The target is a TonB-dependent receptor from Campylobacterales.

Target sequence, possibly a single domain: MKSKPKTNICVIYYNKFDDSFVKSVPIENCTLNDIENVLLNVYPDEKHIQLDENGNEYLSGAYDITPEINKILFEKFGIKIDIENFSCQLEEEYE

Starting antibody Fv, with heavy and light chains each numbered sequentially: VH: QVQLVQSGAEVKKPGSSVKVSCKASGGRLFYSIFSWVRQAPGQGLEYLGEVVLRFGKPNYNKKFKGRVTITADKSTSTAYMELSSLRSEDTAVYYCARSRRKGPKSLSELAYWGQGTMVTVSS VL: DVVMTQSPLSLPVTLGQPASISCRSSQSLLDSNGDNKLNWFQQRPGQSPRRLIYKASTRASGVPDRFSGSGSGTDFTLKISRVEAEDVGVYYCMQNLEFPLTFGQGTKLEIK

Folding the sequences together gives this model.
């Protein structure tokens, strides 16, 4: 079994008008388990972690940061995400 | 800008196999879904299946299960579609298309398309 | 599988006039987030398909504003407000709510 490459859970900012990439900001001290728990609060009937062919765990896809998810992320990690001026997504990304 | 470049046209005999490649560049590749769609001459579009590049697990339209194999190579950002036991009715243009996976429930949006690969099956 | 039905299948249109294409699905395409998982594609002669509309009404990047999509649930419409010569081709609706993805039969738009 090959080991998982190092990844971060990140907030990805896109331009609201043309969806162009703006920036990627890692969430400090955030584990895959932490994000799974955040997502289960909003999407309780879904699997948010998926395995690759080597058995390594990853976030299953990109997620829109809704007002509800934004609130939970603020409460849990103390981060402020400008979802009013940007289209923001929660993504796993290589370091 | 997102680009999808497919391998060249193929002429095949009945009973053989064909493998078409689709190389992606541009855009954020981590959650890419590669989809395969075909179009027989003068006909509509037919979905074959897809693979998520990160996870390597394909999903097949049951009409083609057993004859189609869809794979991906993360290191080259290339997807492959292989169709076996070819028949004349498999003559078609084969397209790859790409989109991003958004959560576990999202299906492909076919946002970007390759140029197509003509596969001709003749006896 | 979700069945997608387009009408008309052939659409001759005079340049500068409006065009309208209907698409019906065998089941509702509304997802749990309130999005209609209905897409429109244009295929010009000799070219690959191109996405025009997603989520029933959102234009893809670079698509002229004379194209618009509407509808919800099972009934959807693509409209072209003023047909131009470059609009000749075949138009497909597609659902991406349930696997496998399925397409309508296509509507061939021609200038008469």
């Amino acid at each position: 079994m090959k080991s998982k490459p190092k990844t971060n859970i990140c907030v990805i900012y896109y331009n609201k008008f043309d969806d162009s990439f703006v920036k990627s900001v890692p969430i400090e001290n955030c584990t895959l388990n932490d994000i799974e728990n955040v997502l289960l609060n909003v999407y309780p009937d879904e699997k948010h972690i998926q395995l690759d062919e080597n058995g390594n765990e990853y976030l299953s896809g990109a997620y829109d940061i809704t007002p509800e998810i934004n609130k939970i992320l603020f409460e849990k990690f103390g981060i402020k995400i400008d979802i009013e001026n940007f289209s923001c997504q929660l993504e796993e990304e290589y370091e | 800008q997102v680009q999808l470049v497919q391998s060249g046209a193929e002429v095949k005999k009945p009973g053989s196999s064909v493998k078409v490649s689709c190389k992606a560049s541009g855009g954020r590749l981590f959650y890419s879904i590669f989809s395969w769609v075909r179009q027989a001459p003068g006909q509509g579009l037919e979905y074959l299946g897809e693979v998520v590049l990160r996870f390597g697990k394909p999903n097949y339209n049951k009409k083609f299960k057993g004859r189609v194999t869809i794979t991906a190579d993360k290191s080259t950002s290339t997807a492959y579609m292989e169709l076996s036991s070819l028949r004349s009715e498999d003559t078609a243009v084969y397209y790859c298309a790409r989109s991003r996976r958004k959560g576990p429930k999202s299906l492909s949006e076919l946002a970007y398309w390759g140029q197509g690969t003509m596969v001709t099956v003749s006896s | 599988d979700v069945v997608m039905t387009q009408s008309p299948l052939s659409l001759p249109v005079t340049l500068g006039q409006p065009a309208s294409i209907s698409c019906r699905s065998s089941q509702s395409l509304l997802d749990s987030n309130g999005d209609n998982k209905l897409n429109w594609f244009q295929q010009r002669p000799g070219q690959s398909p191109r996405r025009l509309i997603y989520k029933a009404s959102t234009r893809a990047s670079g698509v002229p504003d004379r194209f618009s999509g509407s509808g919800s649930g099972t009934d959807f419409t693509l409209k072209i407000s003023r047909v131009e010569a470059e609009d000749v081709g075949v138009y497909y609706c597609m659902q991406n709510l349930e696997f496998p993805l399925t397409f309508g039969q296509g509507t061939k738009l021609e200038i008469k």

All structures and binding outcomes here are computational estimates, and none has been measured.

Step 1 makes the edit heavy P104I in CDR-H3, where the proline rests against target E46, K47 and Y63. Modelling suggests essentially unchanged binding, so the starting design remains the running best. Isoleucine keeps the contacts with E46 and K47 but not Y63, so another nonpolar side chain seems adequate here.

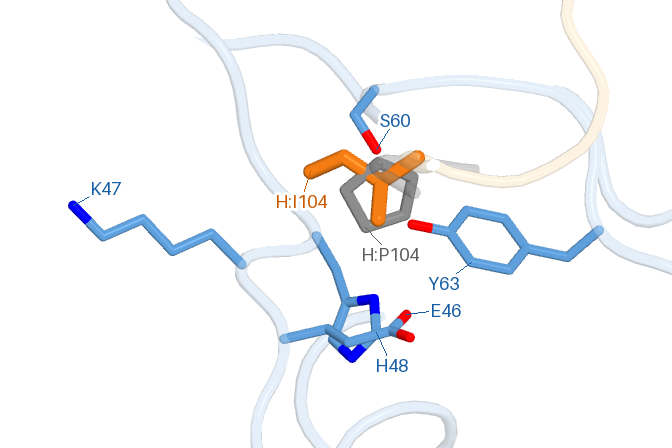
Heavy P104I near target E46, K47 and Y63, with the old side chain gray, the new one orange and target residues blue. The close-ups each come from a single predicted structure, whose polar contacts are dashed; a bond that most other predictions lack is treated as absent in the text.

Step 2 pairs heavy F55N in CDR-H2 with heavy G103S in CDR-H3. The phenylalanine lies against target Q50, Y58 and S60, and the glycine forms a backbone hydrogen bond with target A62. The predicted effect is unfavorable, and both edits are dropped. The variant cannot be placed reliably on the target, so its contacts offer no explanation.

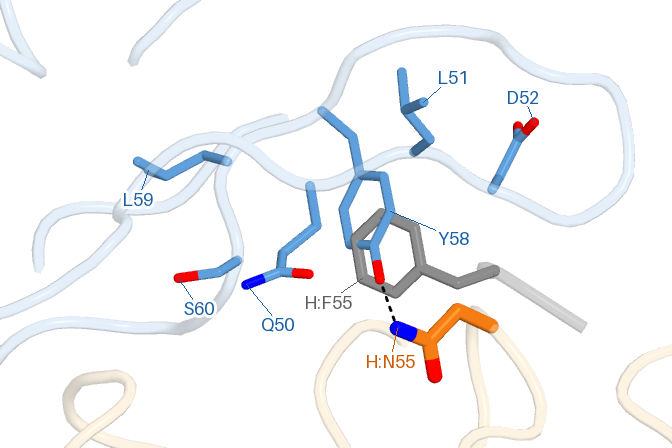
Heavy F55N beside target Q50, Y58 and S60.

Step 3 combines heavy R28N with heavy F55L, replacing the same phenylalanine. R28, in CDR-H1, lies against target I12, Y14 and F21, hydrogen bonds to Y14, and forms salt bridges with E91 and E93. Compared with the running best, this binder shows a predicted loss of affinity and is set aside. Asparagine only grazes the target, leucine retains just target Y58, and heavy R54 stops packing against target Y94. Either smaller side chain could be responsible.

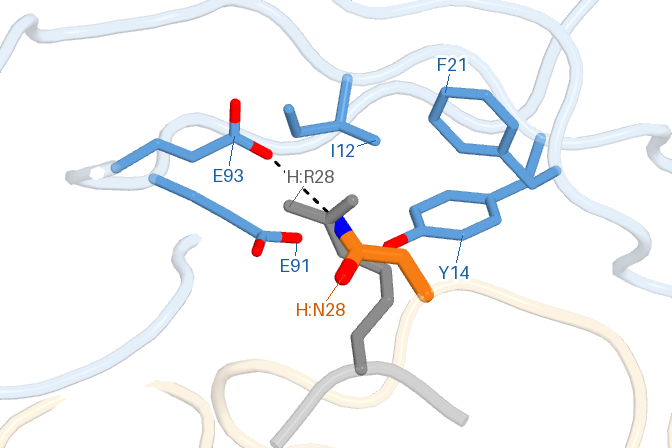
Heavy R28N with target I12, Y14, F21, E91 and E93.

Step 4 reverses a charge in CDR-H3 with heavy R100E. The arginine hydrogen bonds to target Y14 and Q89 and pairs with target E91. The edit is predicted to spare affinity, and the running best stands. Glutamate touches target A62 but sits near the negative charge of E91. That would ordinarily carry a cost, and the contacts do not explain the tolerance.

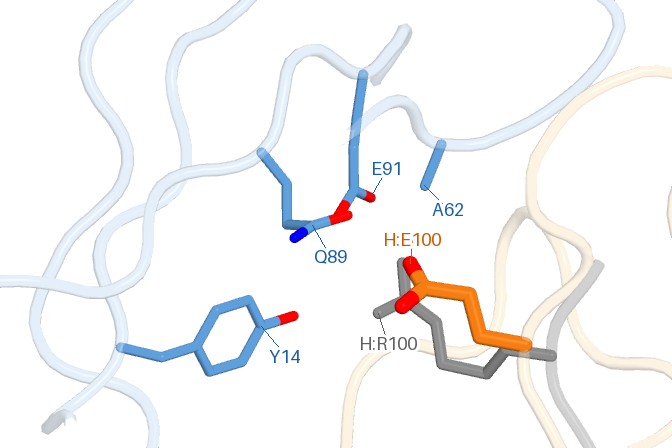
Heavy R100E among target Y14, A62, Q89 and E91.

Step 5 introduces heavy K57I in CDR-H2 and heavy R101K in CDR-H3. K57 has no persistent target contact, while R101 hydrogen bonds to target Q50 and the backbones of S60 and A62. With these edits the modelled interaction is reinforced, and both enter the running best. The new lysine keeps the backbone bonds but loses Q50, I57 makes no lasting contact, and neighboring heavy K102 gains a salt bridge to target D64. That bridge may account for the gain, though neither edit can be credited alone.

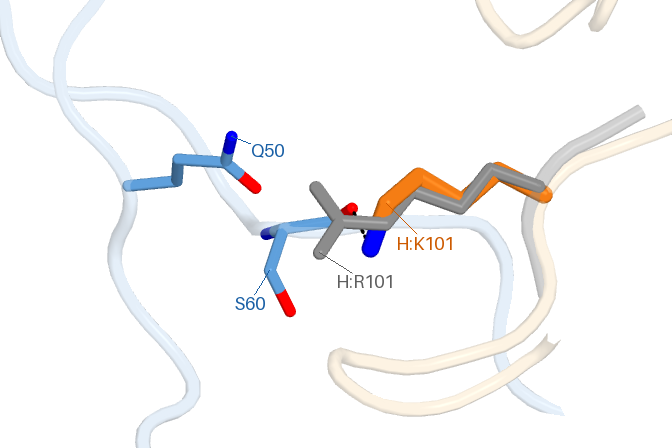
Heavy R101K beside target Q50 and S60.

Step 6 tests heavy R28Y, replacing the arginine that spans target I12, Y14 and F21 and pairs with E91 and E93. Modelling suggests poorer binding, so arginine stays. Tyrosine holds no stable contact, although heavy R54 gains a salt bridge to target D52. The site probably suits arginine because it offers both a surface for packing and a positive charge for the glutamates.

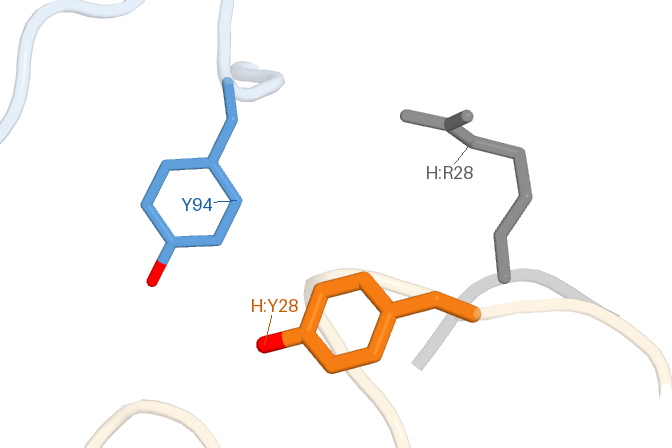
Heavy R28Y near target Y94, with the old binder laid onto the new pose.

Step 7 introduces heavy Y31D and F55D. Y31, in CDR-H1, hydrogen bonds to the backbone of target L59 and lies against L59, G61, A62 and E91, while F55 touches target Q50, D52, Y58 and S60. The computed effect is strongly unfavorable, and the pair is discarded. No dependable structure emerges, but replacing aromatic rings with negative charges beside acidic target residues plausibly removes packing and adds repulsion.

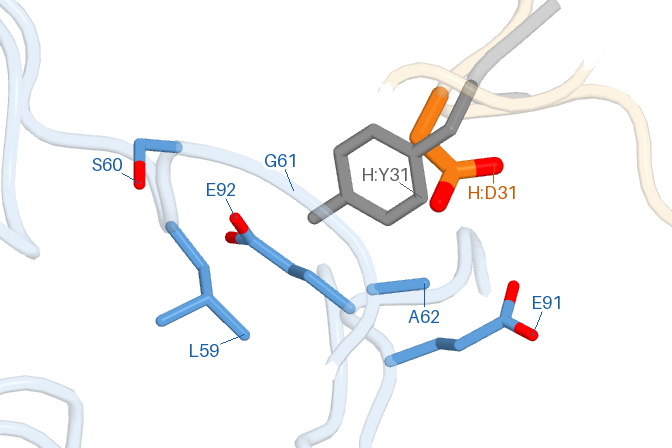
Heavy Y31D with target L59, G61, A62 and E91.

Step 8 replaces the same rings with aliphatic side chains, through heavy Y31L and F55V. Against the running best, the binder shows a predicted drop in affinity and is not kept. Leucine touches only target G61, while valine meets target Y58 and forms a backbone hydrogen bond with E53. Nearby contacts also shift. Losing the tyrosine's hydrogen bond and broad packing is a likely cause, though the edits are not separated.

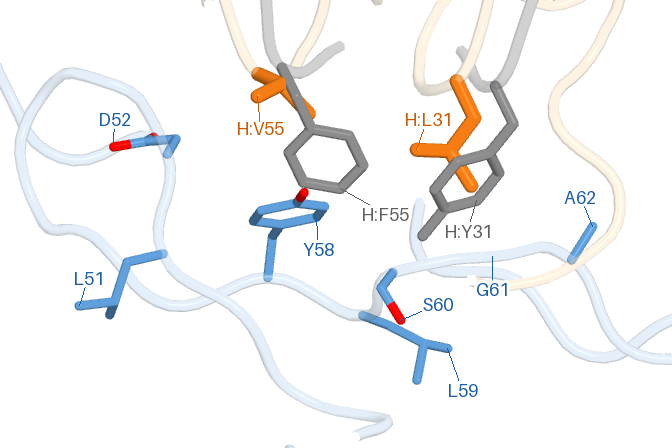
Heavy Y31L and F55V with target D52, Y58, L59 and G61.

Step 9 combines heavy F55Q with light N33Y in CDR-L1. F55 still touches target Q50, D52, Y58 and S60, whereas N33 has no regular partner. The pair boosts predicted affinity and is carried forward. Glutamine keeps Y58 and bonds backbone to backbone with target E53, and tyrosine reaches target Y43. Heavy R54 gains a salt bridge to target D52 and heavy I57 meets E53, while heavy F30, R54 and K101 give up some other contacts. Valine gives a similar CDR-H2 arrangement in step 8, so that shift may reflect removal of the ring more than glutamine itself. The gain could come from either chain.

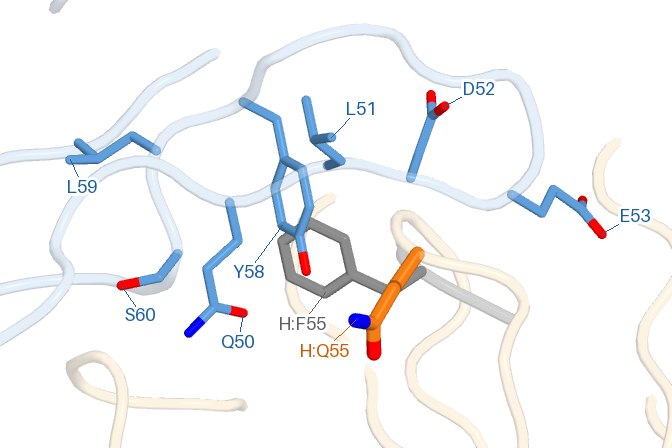
Heavy F55Q with target Q50, D52, E53 and Y58.

Step 10 makes heavy R54L and G103S. R54, in CDR-H2, lies against target D52 and Y58 and pairs with the charge of D52, while G103 bonds to the backbone of target A62. These edits undermine the modelled interaction, and neither is retained. Leucine keeps only Y58, serine trades the backbone bond for contact with target Y63, and heavy Q55 and I57 both lose target E53. The missing salt bridge, the missing backbone bonds or both may be the cause.

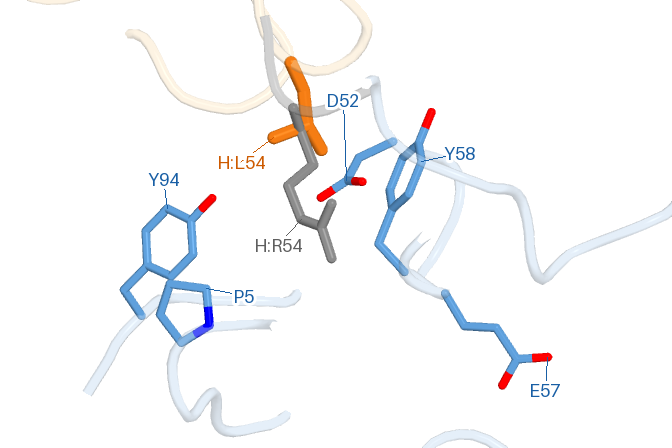
Heavy R54L near target D52, E57 and Y58.

Step 11 alters CDR-H1 with heavy R28M and F30N. R28 holds its packing, hydrogen bond and salt bridges around target Y14, and F30 lies along target E92, E93 and Y94. Modelling suggests much poorer binding, leaving the running best in place. Methionine still touches target Y14, F21 and E93 but cannot form salt bridges, and asparagine merely brushes the strand. Lost charge pairing and lost aromatic surface may both contribute.

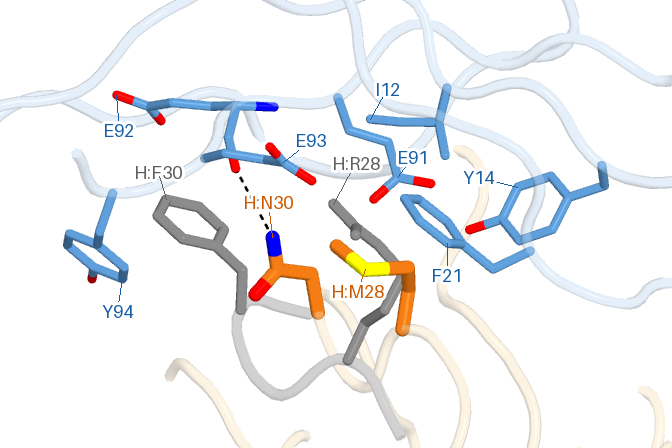
Heavy R28M and F30N with target Y14, F21 and E91 through Y94.

Step 12 joins heavy R28Y to light Y33S, replacing the arginine paired with target E91 and E93 and the tyrosine resting on target Y43. The predicted effect is highly unfavorable, and both are dropped. Here heavy Y28 does meet target I12, F21 and E93, suggesting that packing cannot substitute for charge. Light S33 has no lasting contact, and heavy P104 and K105 lose packing around target E46, K47 and Y63, which may deepen the loss.

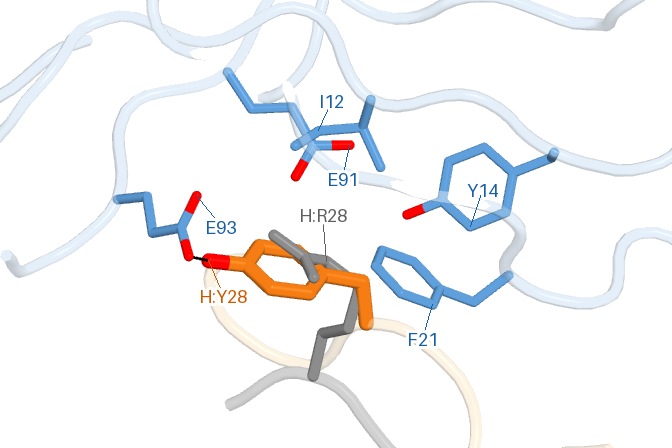
Heavy R28Y among target I12, Y14, F21, E91 and E93.

Step 13 tests heavy K105D in CDR-H3, where lysine lies against target E46 and forms a salt bridge with it. Relative to the running best, the binder shows a large loss of computed affinity, so lysine stays. Aspartate puts a negative charge next to E46, most likely turning attraction into repulsion.

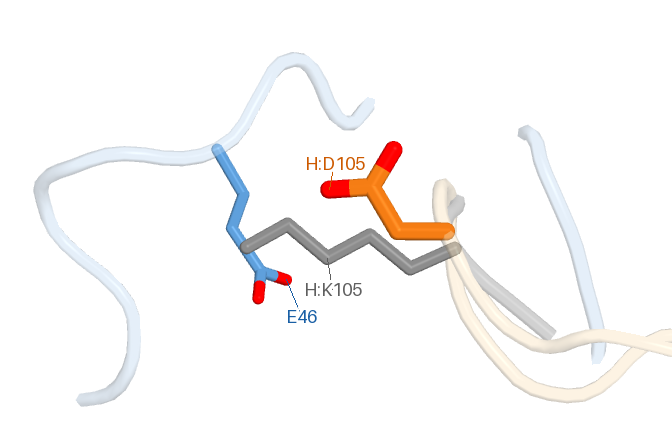
Heavy K105D beside target E46.

Step 14 makes heavy S32L in CDR-H1, where serine has no consistent contact with the target. The edit boosts predicted affinity and joins the running best. Leucine has no such contact either, so direct interactions do not explain the gain. It might help support the loop that carries heavy R28, F30 and Y31.

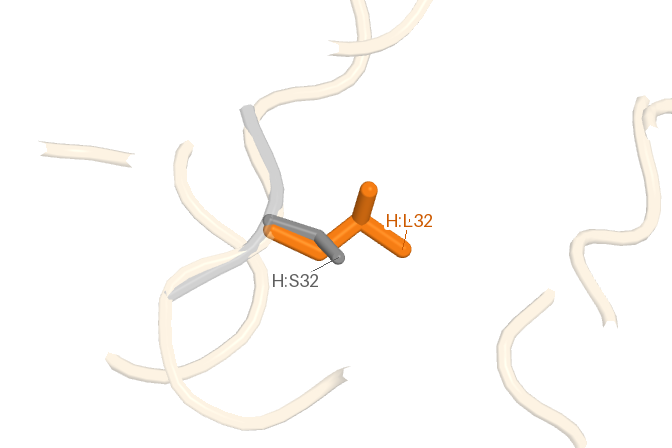
Heavy S32L, with no target residue close enough to be drawn.

Step 15 pairs heavy G103S with light Y33K. The glycine bonds to the backbone of target A62, and the tyrosine now both touches target Y43 and hydrogen bonds to E46. The modelled interaction is severely undermined, and the pair is rejected. Lysine keeps Y43 but loses the hydrogen bond, while serine only skims target G61, A62 and Y63. As in step 10, the A62 bond disappears, perhaps because it needs the close approach or backbone shape that glycine allows.

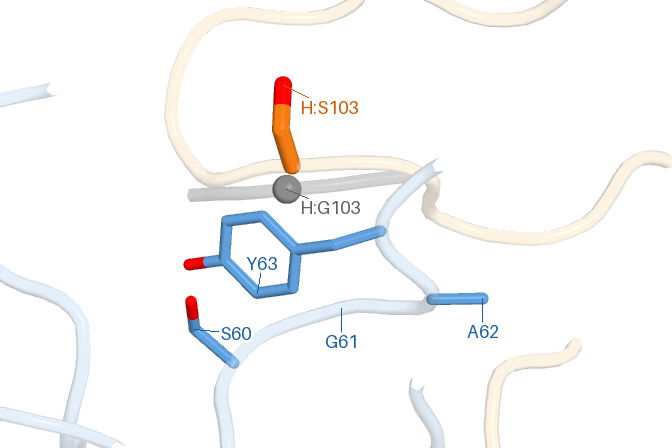
Heavy G103S with target S60, G61, A62 and Y63.

Step 16 introduces heavy F30D and R54V. F30 touches target T7, E92, E93 and Y94, while R54 pairs with target D52, rests on Y58 and bonds to the backbone of E57. Modelling suggests far poorer binding, and neither edit is kept. Aspartate lands near target E91 and E93, valine retains only Y58, and heavy G103 loses its backbone bond. Repulsion probably compounds the lost packing and charge pairing.

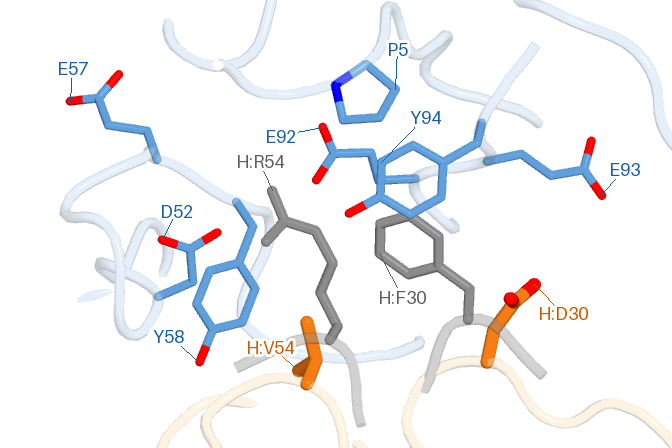
Heavy F30D and R54V with target D52, E57, Y58 and E92 through Y94.

The overall best is the design from step 14, carrying heavy S32L, F55Q, K57I and R101K with light N33Y. It is predicted to bind far better than the start, with moderate confidence in the modelled interface.

Its sequence is: VH: QVQLVQSGAEVKKPGSSVKVSCKASGGRLFYLIFSWVRQAPGQGLEYLGEVVLRQGIPNYNKKFKGRVTITADKSTSTAYMELSSLRSEDTAVYYCARSRKKGPKSLSELAYWGQGTMVTVSS VL: DVVMTQSPLSLPVTLGQPASISCRSSQSLLDSYGDNKLNWFQQRPGQSPRRLIYKASTRASGVPDRFSGSGSGTDFTLKISRVEAEDVGVYYCMQNLEFPLTFGQGTKLEIK

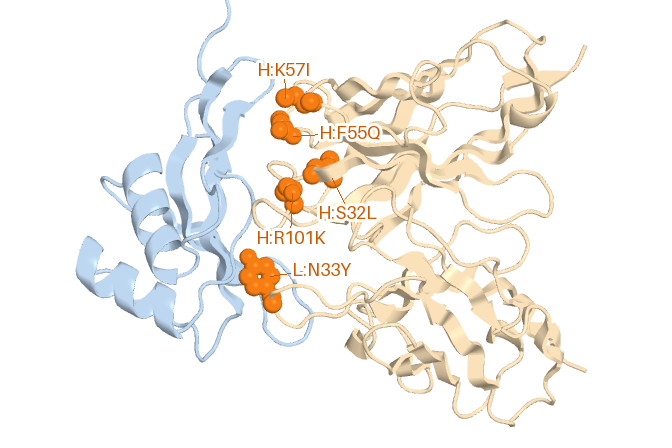
The whole final complex, with the target pale blue, the binder pale orange and side chains that differ from the start as orange spheres.

Against this target, the predictions favor positive charges facing acidic residues: arginine at heavy 28 for target E91 and E93, arginine at heavy 54 for target D52, and lysine at heavy 105, although its contact with target E46 is not evident in the final model. They also favor aromatic rings at heavy 30 and 31 along the target's strands, tyrosine at light 33 against target Y43, and glycine at heavy 103 for backbone pairing with target A62. Of these positions, only heavy 28 and 105 are tested by single edits, so the others are less certain.

Leucine is preferred to serine at heavy 32 despite making no steady contact. Heavy 55 need not be aromatic, and heavy 100 and 104 tolerate the replacements tried. The changes to avoid are neutralizing heavy 28, shrinking the CDR-H1 rings, adding a side chain at heavy 103, and placing aspartate at heavy 105 or, on the evidence of paired edits, at heavy 30, 31 or 55.